Substitutions in a minibinder against a Terriglobus nucleotidyltransferase family protein

The target is a nucleotidyltransferase family protein from Terriglobus sp., or possibly one domain of it.

Target sequence: MTHDRALQILREHEPDFKAKSVTHLRLFGSVARDEATNTSDVDVMVDFDPDLTLTLWEMSSVRLDLCDFLSTPVDLVREKTLKPHIRERALREAVLAF

Starting binder: SRRRREALQLVEKVKIAFDEAIKNGEYDAQVSQLKSMPVADWYSSEIMSKFFDAITPQLRAYREYKAQ

The two are predicted to dock like this:
């Protein structure tokens, strides 16, 4: 999965994700750095509406959509669940899809 | 740690319950249960990945059922 292709797909589906209370999606990791291989997962950071009580249903539904749209395994995380060192690195390389 | 073990036990219980619901055609009840389970802030990416792996086949089955 290339950097540009991943962003194109995520941006095309913005309405679908917004309908699920996603406010932002960011790429990070090897795809964001344009260093991904054929075996690389796509690292995606998600923001949800702060008024949403986030449940396993929403998180799993968004992750499944991402896997289907990208046709690639997705590692879906929220910024606040990352350890501080990893979070800081992820935020430095993050690319906003929307 | 105790939190990690409890989370992994919950993953297994959810998987078993969802598998049983599929056998009985009772998808809506199990989906309602997932909608009542908040994502804890301390859930690591490992724990979340195990949840995703455990329920992805069942979630796909549910989507197929709803599409009929």
């Amino acid at each position: 999965m290339t950097h540009d292709r991943a962003l194109q797909i995520l941006r095309e589906h913005e309405p679908d994700f917004k309908a699920k209370s996603v406010t932002h999606l960011r790429l990070f990791g090897s795809v964001a750095r344009d260093e991904a291989t054929n075996t690389s997962d796509v690292d995606v950071m998600v923001d949800f509406d702060p008024d949403l009580t986030l449940t396993l249903w929403e998180m799993s539904s968004v992750r499944l959509d991402l896997c289907d749209f990208l046709s690639t395994p997705v590692d879906l995380v929220r910024e606040k669940t990352l350890k501080p060192h990893i979070r800081e690195r992820a935020l430095r390389e993050a690319v906003l899809a929307f | 740690s105790r939190r990690r073990r409890e989370a992994l036990q919950l993953v297994e219980k959810v998987k078993i319950a969802f598998d049983e619901a599929i056998k009985n055609g009772e998808y809506d009840a199990q989906v309602s249960q997932l909608k009542s389970m908040p994502v804890a802030d301390w859930y690591s990416s490992e724990i979340m990945s195990k949840f995703f792996d455990a329920i992805t086949p069942q979630l796909r089955a549910y989507r197929e059922y709803k599409a009929q």

Every structure and binding outcome here is a computer prediction, not a measurement.

With tyrosine installed in place of the binder's Asp41, the first candidate is predicted to be an inferior binder. From its loop, the aspartate forms salt bridges with the target's Arg78 and Lys80, whereas tyrosine finds no lasting partner. New contacts appear elsewhere, from binder Trp42 to target Leu56 and binder Asp53 to target Arg63, but apparently do not make up for removing a negative charge beside this basic patch. The starting design remains the incumbent.

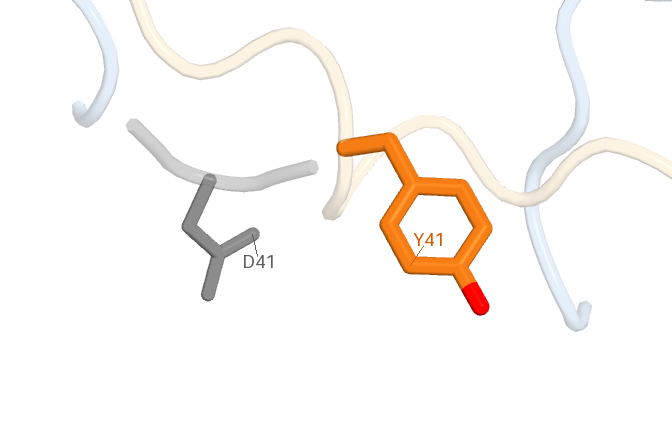
Tyrosine in place of Asp41, with the old binder overlaid on the new pose and no target residue near enough to draw; close-ups show old side chains gray, new ones orange and target residues blue. In every panel, a dashed line is a polar contact in that particular model; the text follows the consensus of the predictions, so the two can differ.

Threonine in place of the binder's Leu59 comes next, and predicted binding deteriorates sharply. The leucine, on helix 3, lies against the target's Trp57, Ser60 and Leu64. Threonine is shorter and more polar, and probably cannot fill that largely hydrophobic space. The candidate cannot be placed reliably on the target, so leucine stays.

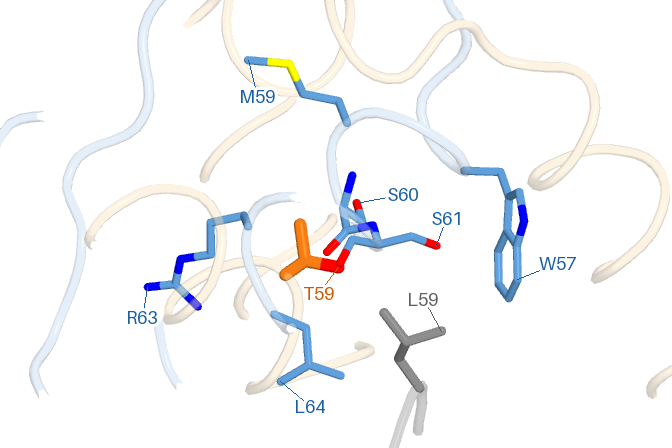
Threonine in place of Leu59, overlaid on the earlier pose, with target Trp57, Ser60 and Leu64 among the residues drawn.

In this binder, serine in place of Leu34 together with isoleucine in place of Arg63 greatly reduces predicted binding. Leu34, on helix 2, rests on the target's Trp57. The binder's Arg63, on helix 3, pairs with target Asp65, hydrogen bonds to the backbone of Ser61 and leans on Leu64, although it also sits near the like charge of Lys20. The candidate trades away both hydrophobic bulk and a charged partner, and no trustworthy pose emerges. Either change could be responsible, and neither is kept.

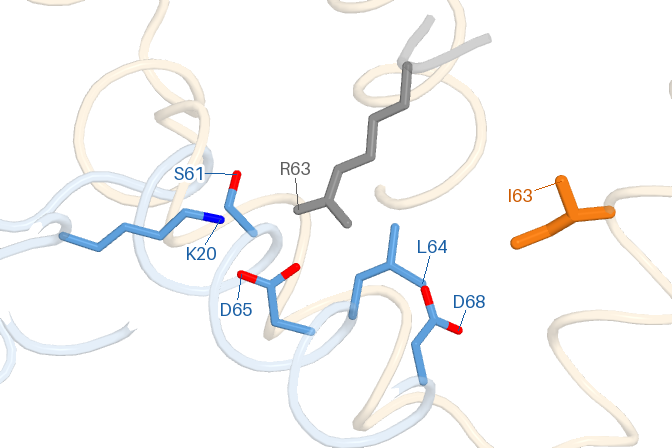
Isoleucine in place of Arg63, overlaid on the earlier pose, with target Lys20, Ser61, Leu64, Asp65 and Asp68.

Next to the incumbent, a candidate with tryptophan in place of Tyr43 and glycine in place of Ser45 is predicted to bind about equally well. The loop tyrosine only grazes the target's Leu56 and Thr81, while tryptophan settles against Leu56. Ser45, on helix 3, brushes target Asp75 and Val77, and glycine gives up even that. The binder's Met48 also loses touch with Leu56. Small gains and losses may cancel, and the incumbent stands.

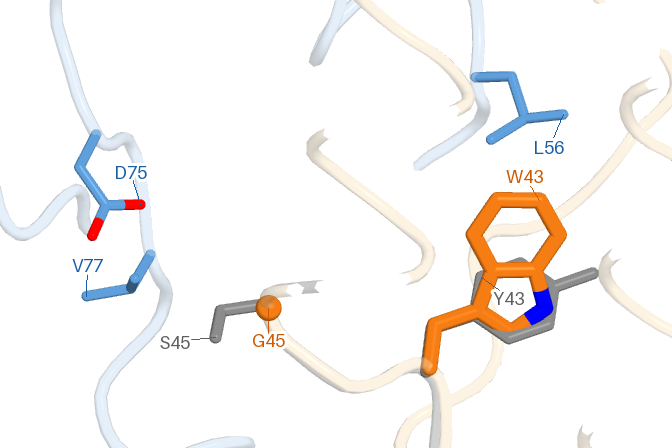
Tryptophan in place of Tyr43 and glycine in place of Ser45, with target Leu56, Asp75 and Val77.

With phenylalanine in place of Val31 and lysine in place of Leu59, the binder is expected to be far inferior. Both original side chains touch the target's Trp57, from helices 2 and 3 respectively. Phenylalanine may crowd the indole ring, and lysine brings a charge to a spot that leucine covers with hydrocarbon. The model offers no dependable complex and the two effects cannot be separated, so both substitutions are dropped.

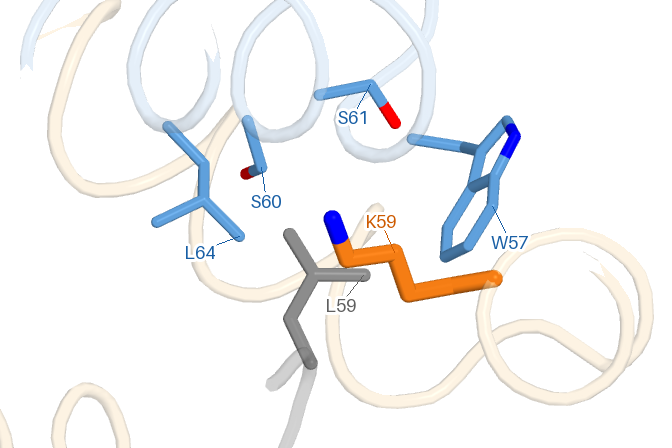
Lysine in place of Leu59, overlaid on the earlier pose, with target Trp57, Ser60, Ser61 and Leu64.

When histidine takes the place of the binder's Met37 and phenylalanine that of its Arg63, predicted binding deteriorates. In the loop, histidine keeps the methionine's backbone hydrogen bond and packing with target Leu56. Phenylalanine lies against target Trp57 and Leu64 but cannot supply the salt bridge to Asp65 or the hydrogen bond to Ser61. Those polar losses are a plausible cause, though histidine may contribute too. The incumbent is unchanged.

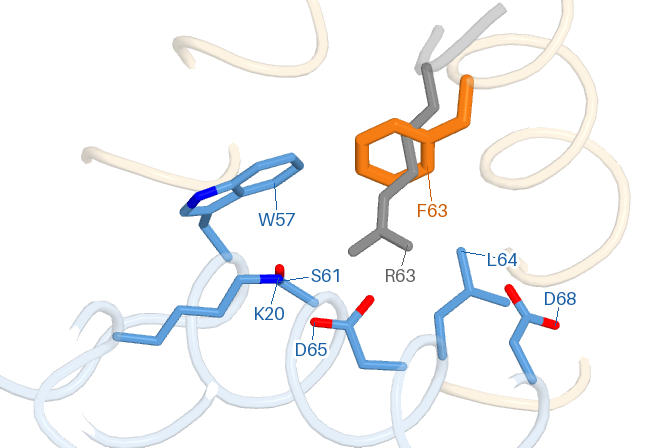
Phenylalanine in place of Arg63, with target Lys20, Trp57, Ser61, Leu64, Asp65 and Asp68.

Proline in place of the binder's Ser45 greatly boosts predicted binding. Where serine merely skims the target's Asp75 and Val77, the proline ring packs against Val77 and Thr81. A compact nonpolar ring suits these neighbors, and proline is often comfortable near the start of a helix, where it may steady the backbone coming out of the loop. The binder's Met48 lets go of target Leu56, evidently an affordable loss. This candidate becomes the incumbent.

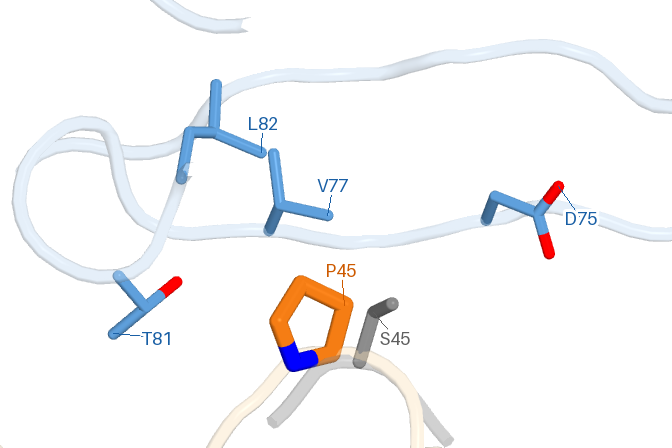
Proline in place of Ser45, with target Asp75, Val77, Thr81 and Leu82.

Next to this new incumbent, the candidate with phenylalanine in place of Lys35 is predicted to bind far worse. The lysine, on helix 2, lies along the target's Trp57. Phenylalanine looks well connected, packing with target Leu56 and Trp57 while its backbone hydrogen bonds to Thr55, Leu56 and Trp57, and binder Asp53 gains a salt bridge to target Arg63. However, the binder's Val31 and Leu34 both come off Trp57, and Leu34 also leaves Leu56. I suspect the ring makes its own contacts by displacing its neighbors. Lysine stays.

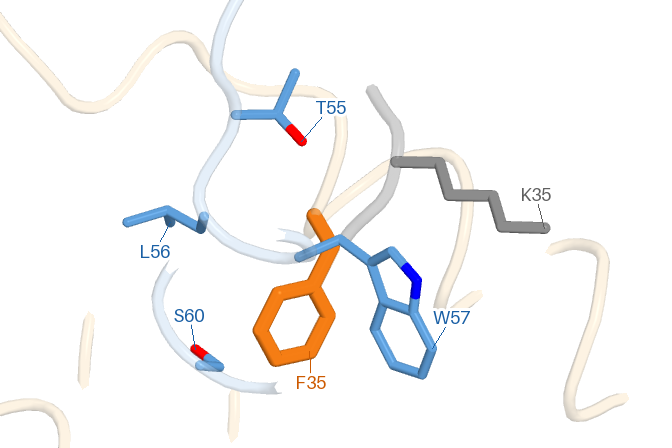
Phenylalanine in place of Lys35, with target Thr55, Leu56, Trp57 and Ser60.

With asparagine in place of Ala40 and glutamine in place of the binder's Arg63, the prediction is for a roughly equivalent binder. Loop position 40 hydrogen bonds to the target's Arg78 through its backbone, which asparagine does just as alanine did. Glutamine only brushes target Leu64 and Asp68, giving up the Asp65 salt bridge but also escaping the repulsion from Lys20. That may be an even trade, and it suggests the salt bridge is dispensable, at least in this pairing. Neither substitution is adopted.

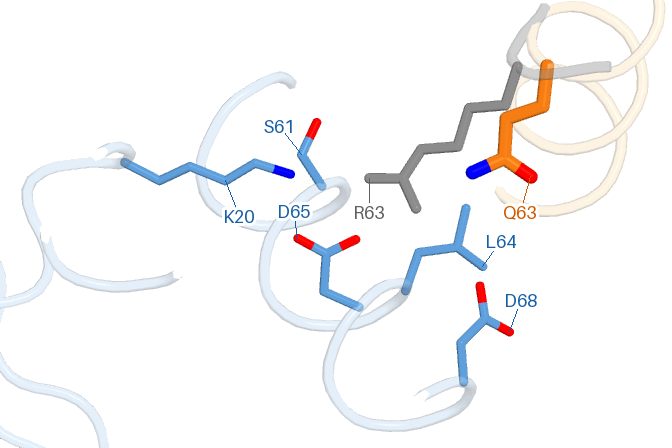
Glutamine in place of Arg63, with target Lys20, Ser61, Leu64, Asp65 and Asp68.

For lysine in place of the binder's Phe52, computed binding falls below the incumbent's. The phenylalanine reaches from helix 3 across the target's Met59, Ser60, Arg63 and Leu76. Lysine keeps only the contact with target Arg63, a residue of the same charge. The binder's own Arg63 picks up a salt bridge to target Asp68, but the lost aromatic cover seems to matter more, and phenylalanine is retained.

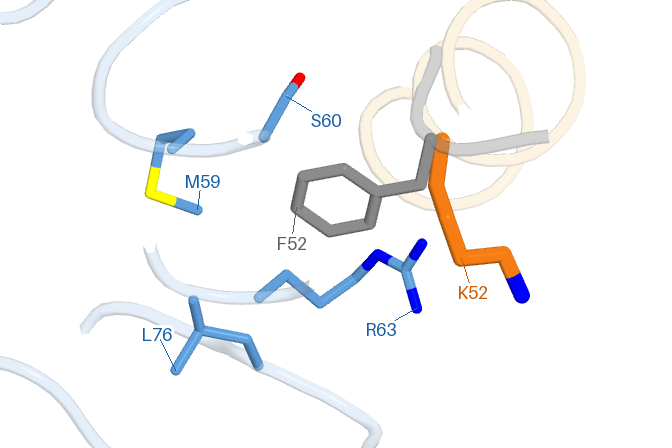
Lysine in place of Phe52, with target Met59, Ser60, Arg63 and Leu76.

Arginine in place of the binder's Lys35, combined with aspartate in place of its Pro45, reduces predicted binding by a wide margin. Arginine rests on the target's Trp57 as lysine does. Aspartate still meets target Val77 but loses Thr81, and sets a charge against a nonpolar side chain. Given what proline achieved alone, its removal is the likelier cause, although arginine is not tested separately. The incumbent holds.

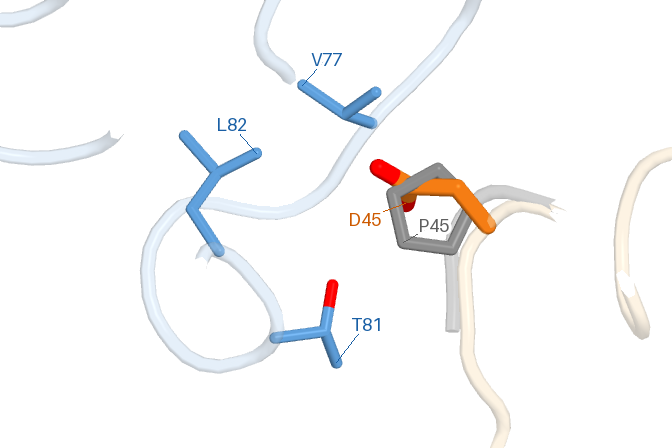
Aspartate in place of Pro45, with target Val77, Thr81 and Leu82.

Against the incumbent, a candidate with isoleucine in place of Val14 and alanine in place of Val31 is predicted to bind better. Val14, on helix 1, has no persistent contact with the target, and isoleucine just reaches target Leu56. Alanine keeps the contact with target Trp57 despite its smaller size. Meanwhile, binder Ile55 gains packing on target Ser60, binder Leu34 leaves target Leu56, and binder Arg63 loses its hydrogen bond to target Ser61. The helices may be settling a little differently, but these contacts do not clearly explain the gain or assign it to either substitution. Both go forward in the new incumbent.

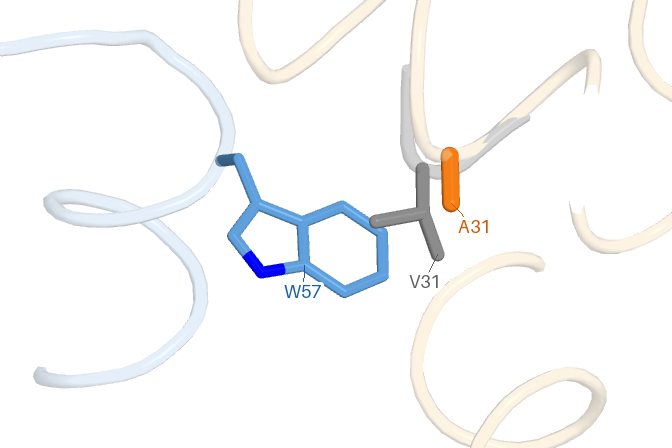
Alanine in place of Val31, with target Trp57.

With tryptophan installed in place of Met37, the binder is predicted to be inferior. The backbone hydrogen bond to the target's Leu56 survives, as does the packing against it, so the contacts give no clear reason. The larger ring finds no additional partner, and methionine stays.

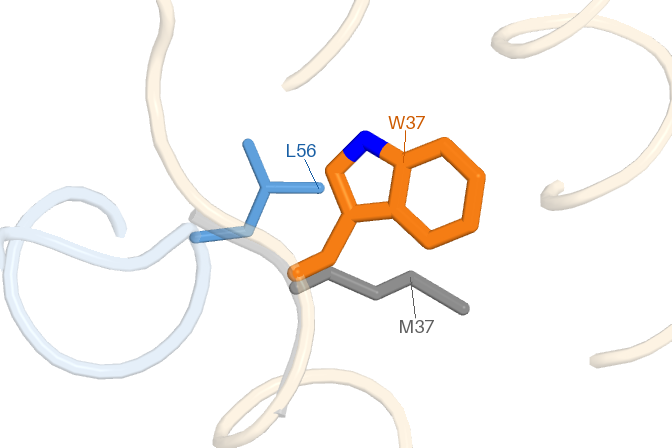
Tryptophan in place of Met37, with target Leu56.

With valine in place of the same Met37, predicted binding also deteriorates. Again the hydrogen bond and packing with target Leu56 persist. Binder Leu34 regains target Leu56 and binder Arg63 its bond to target Ser61, while binder Ile55 loses target Ser60. Since both a larger and a smaller side chain fall short, methionine's flexible, unbranched shape may simply fit best. It is kept.

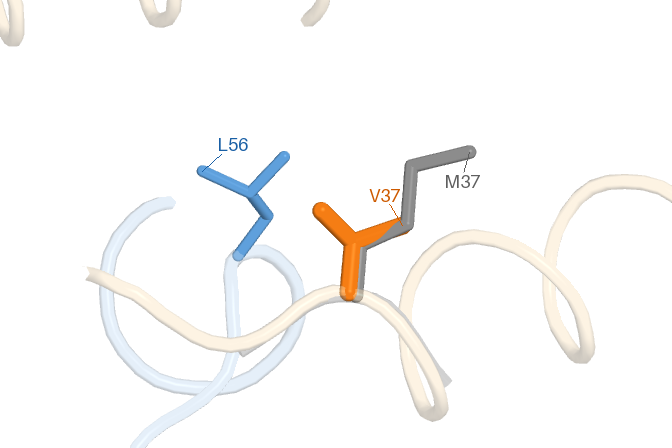
Valine in place of Met37, with target Leu56.

Leucine in place of the binder's Arg63 strongly reduces predicted binding. Arginine packs with the target's Leu64 and pairs with Asp65, but leucine holds on to nothing. The pose shifts, and binder Leu34 loses its backbone hydrogen bond to target Trp57. Every candidate with a hydrophobic residue here has lost ground, while the one with glutamine held level, so I infer that this charged edge of the site prefers a polar side chain. Arginine stays.

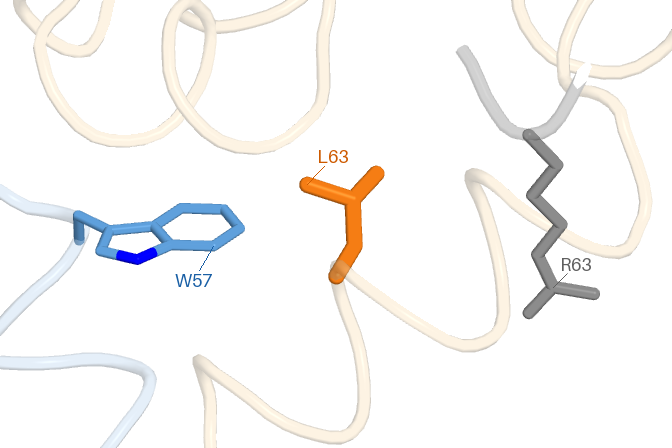
Leucine in place of Arg63, with the old binder overlaid on the new pose and target Trp57 drawn.

Next to the incumbent, the candidate with glycine in place of Leu59 is expected to bind far worse. Glycine has no side chain to offer the target's Trp57, Ser60 and Leu64, and it may loosen helix 3 as well. As with threonine and lysine here, no credible pose is found, which points to a need for hydrophobic bulk. Leucine is retained.

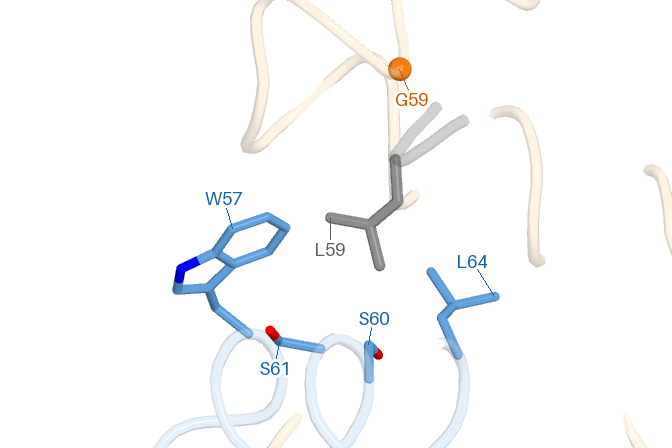
Glycine in place of Leu59, overlaid on the earlier pose, with target Trp57, Ser60, Ser61 and Leu64.

The best design overall therefore carries proline in place of Ser45, isoleucine in place of Val14 and alanine in place of Val31. It is predicted to bind far better than the starting design, with a confidently modelled interface.

Final binder: SRRRREALQLVEKIKIAFDEAIKNGEYDAQASQLKSMPVADWYSPEIMSKFFDAITPQLRAYREYKAQ

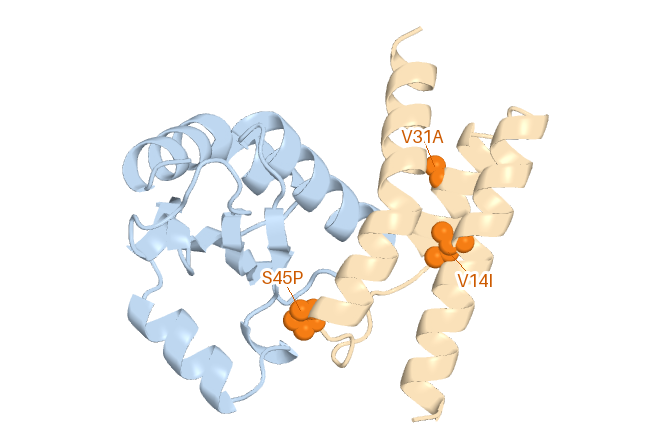
The whole final complex, with the target pale blue, the binder pale orange and side chains that differ from the start as orange spheres.

The predictions favor a binder that encloses the target's Leu56 and Trp57 and extends along that helix to Leu64. On the binder, Ala31, Leu34, Lys35, Leu59 and Tyr62 surround the tryptophan, while Met37, Val39, Phe51 and Ile55 cover the leucine, and the backbones of Leu34, Met37 and Val39 add hydrogen bonds. Binder position 59 appears to need leucine's hydrophobic bulk, 52 a broad nonpolar side chain such as phenylalanine, and 37 methionine. Proline at 45, against target Val77 and Thr81, gives the clearest gain from a single substitution.

Around this core, the predictions favor aspartate at binder position 41, facing target Lys80, and a polar residue such as arginine or glutamine at 63, near target Asp65. They argue against small or polar residues at 59, a positive charge at 52, hydrophobic residues at 63, and an aromatic ring at 35, whose extra contacts come with the loss of existing packing around the target's Trp57.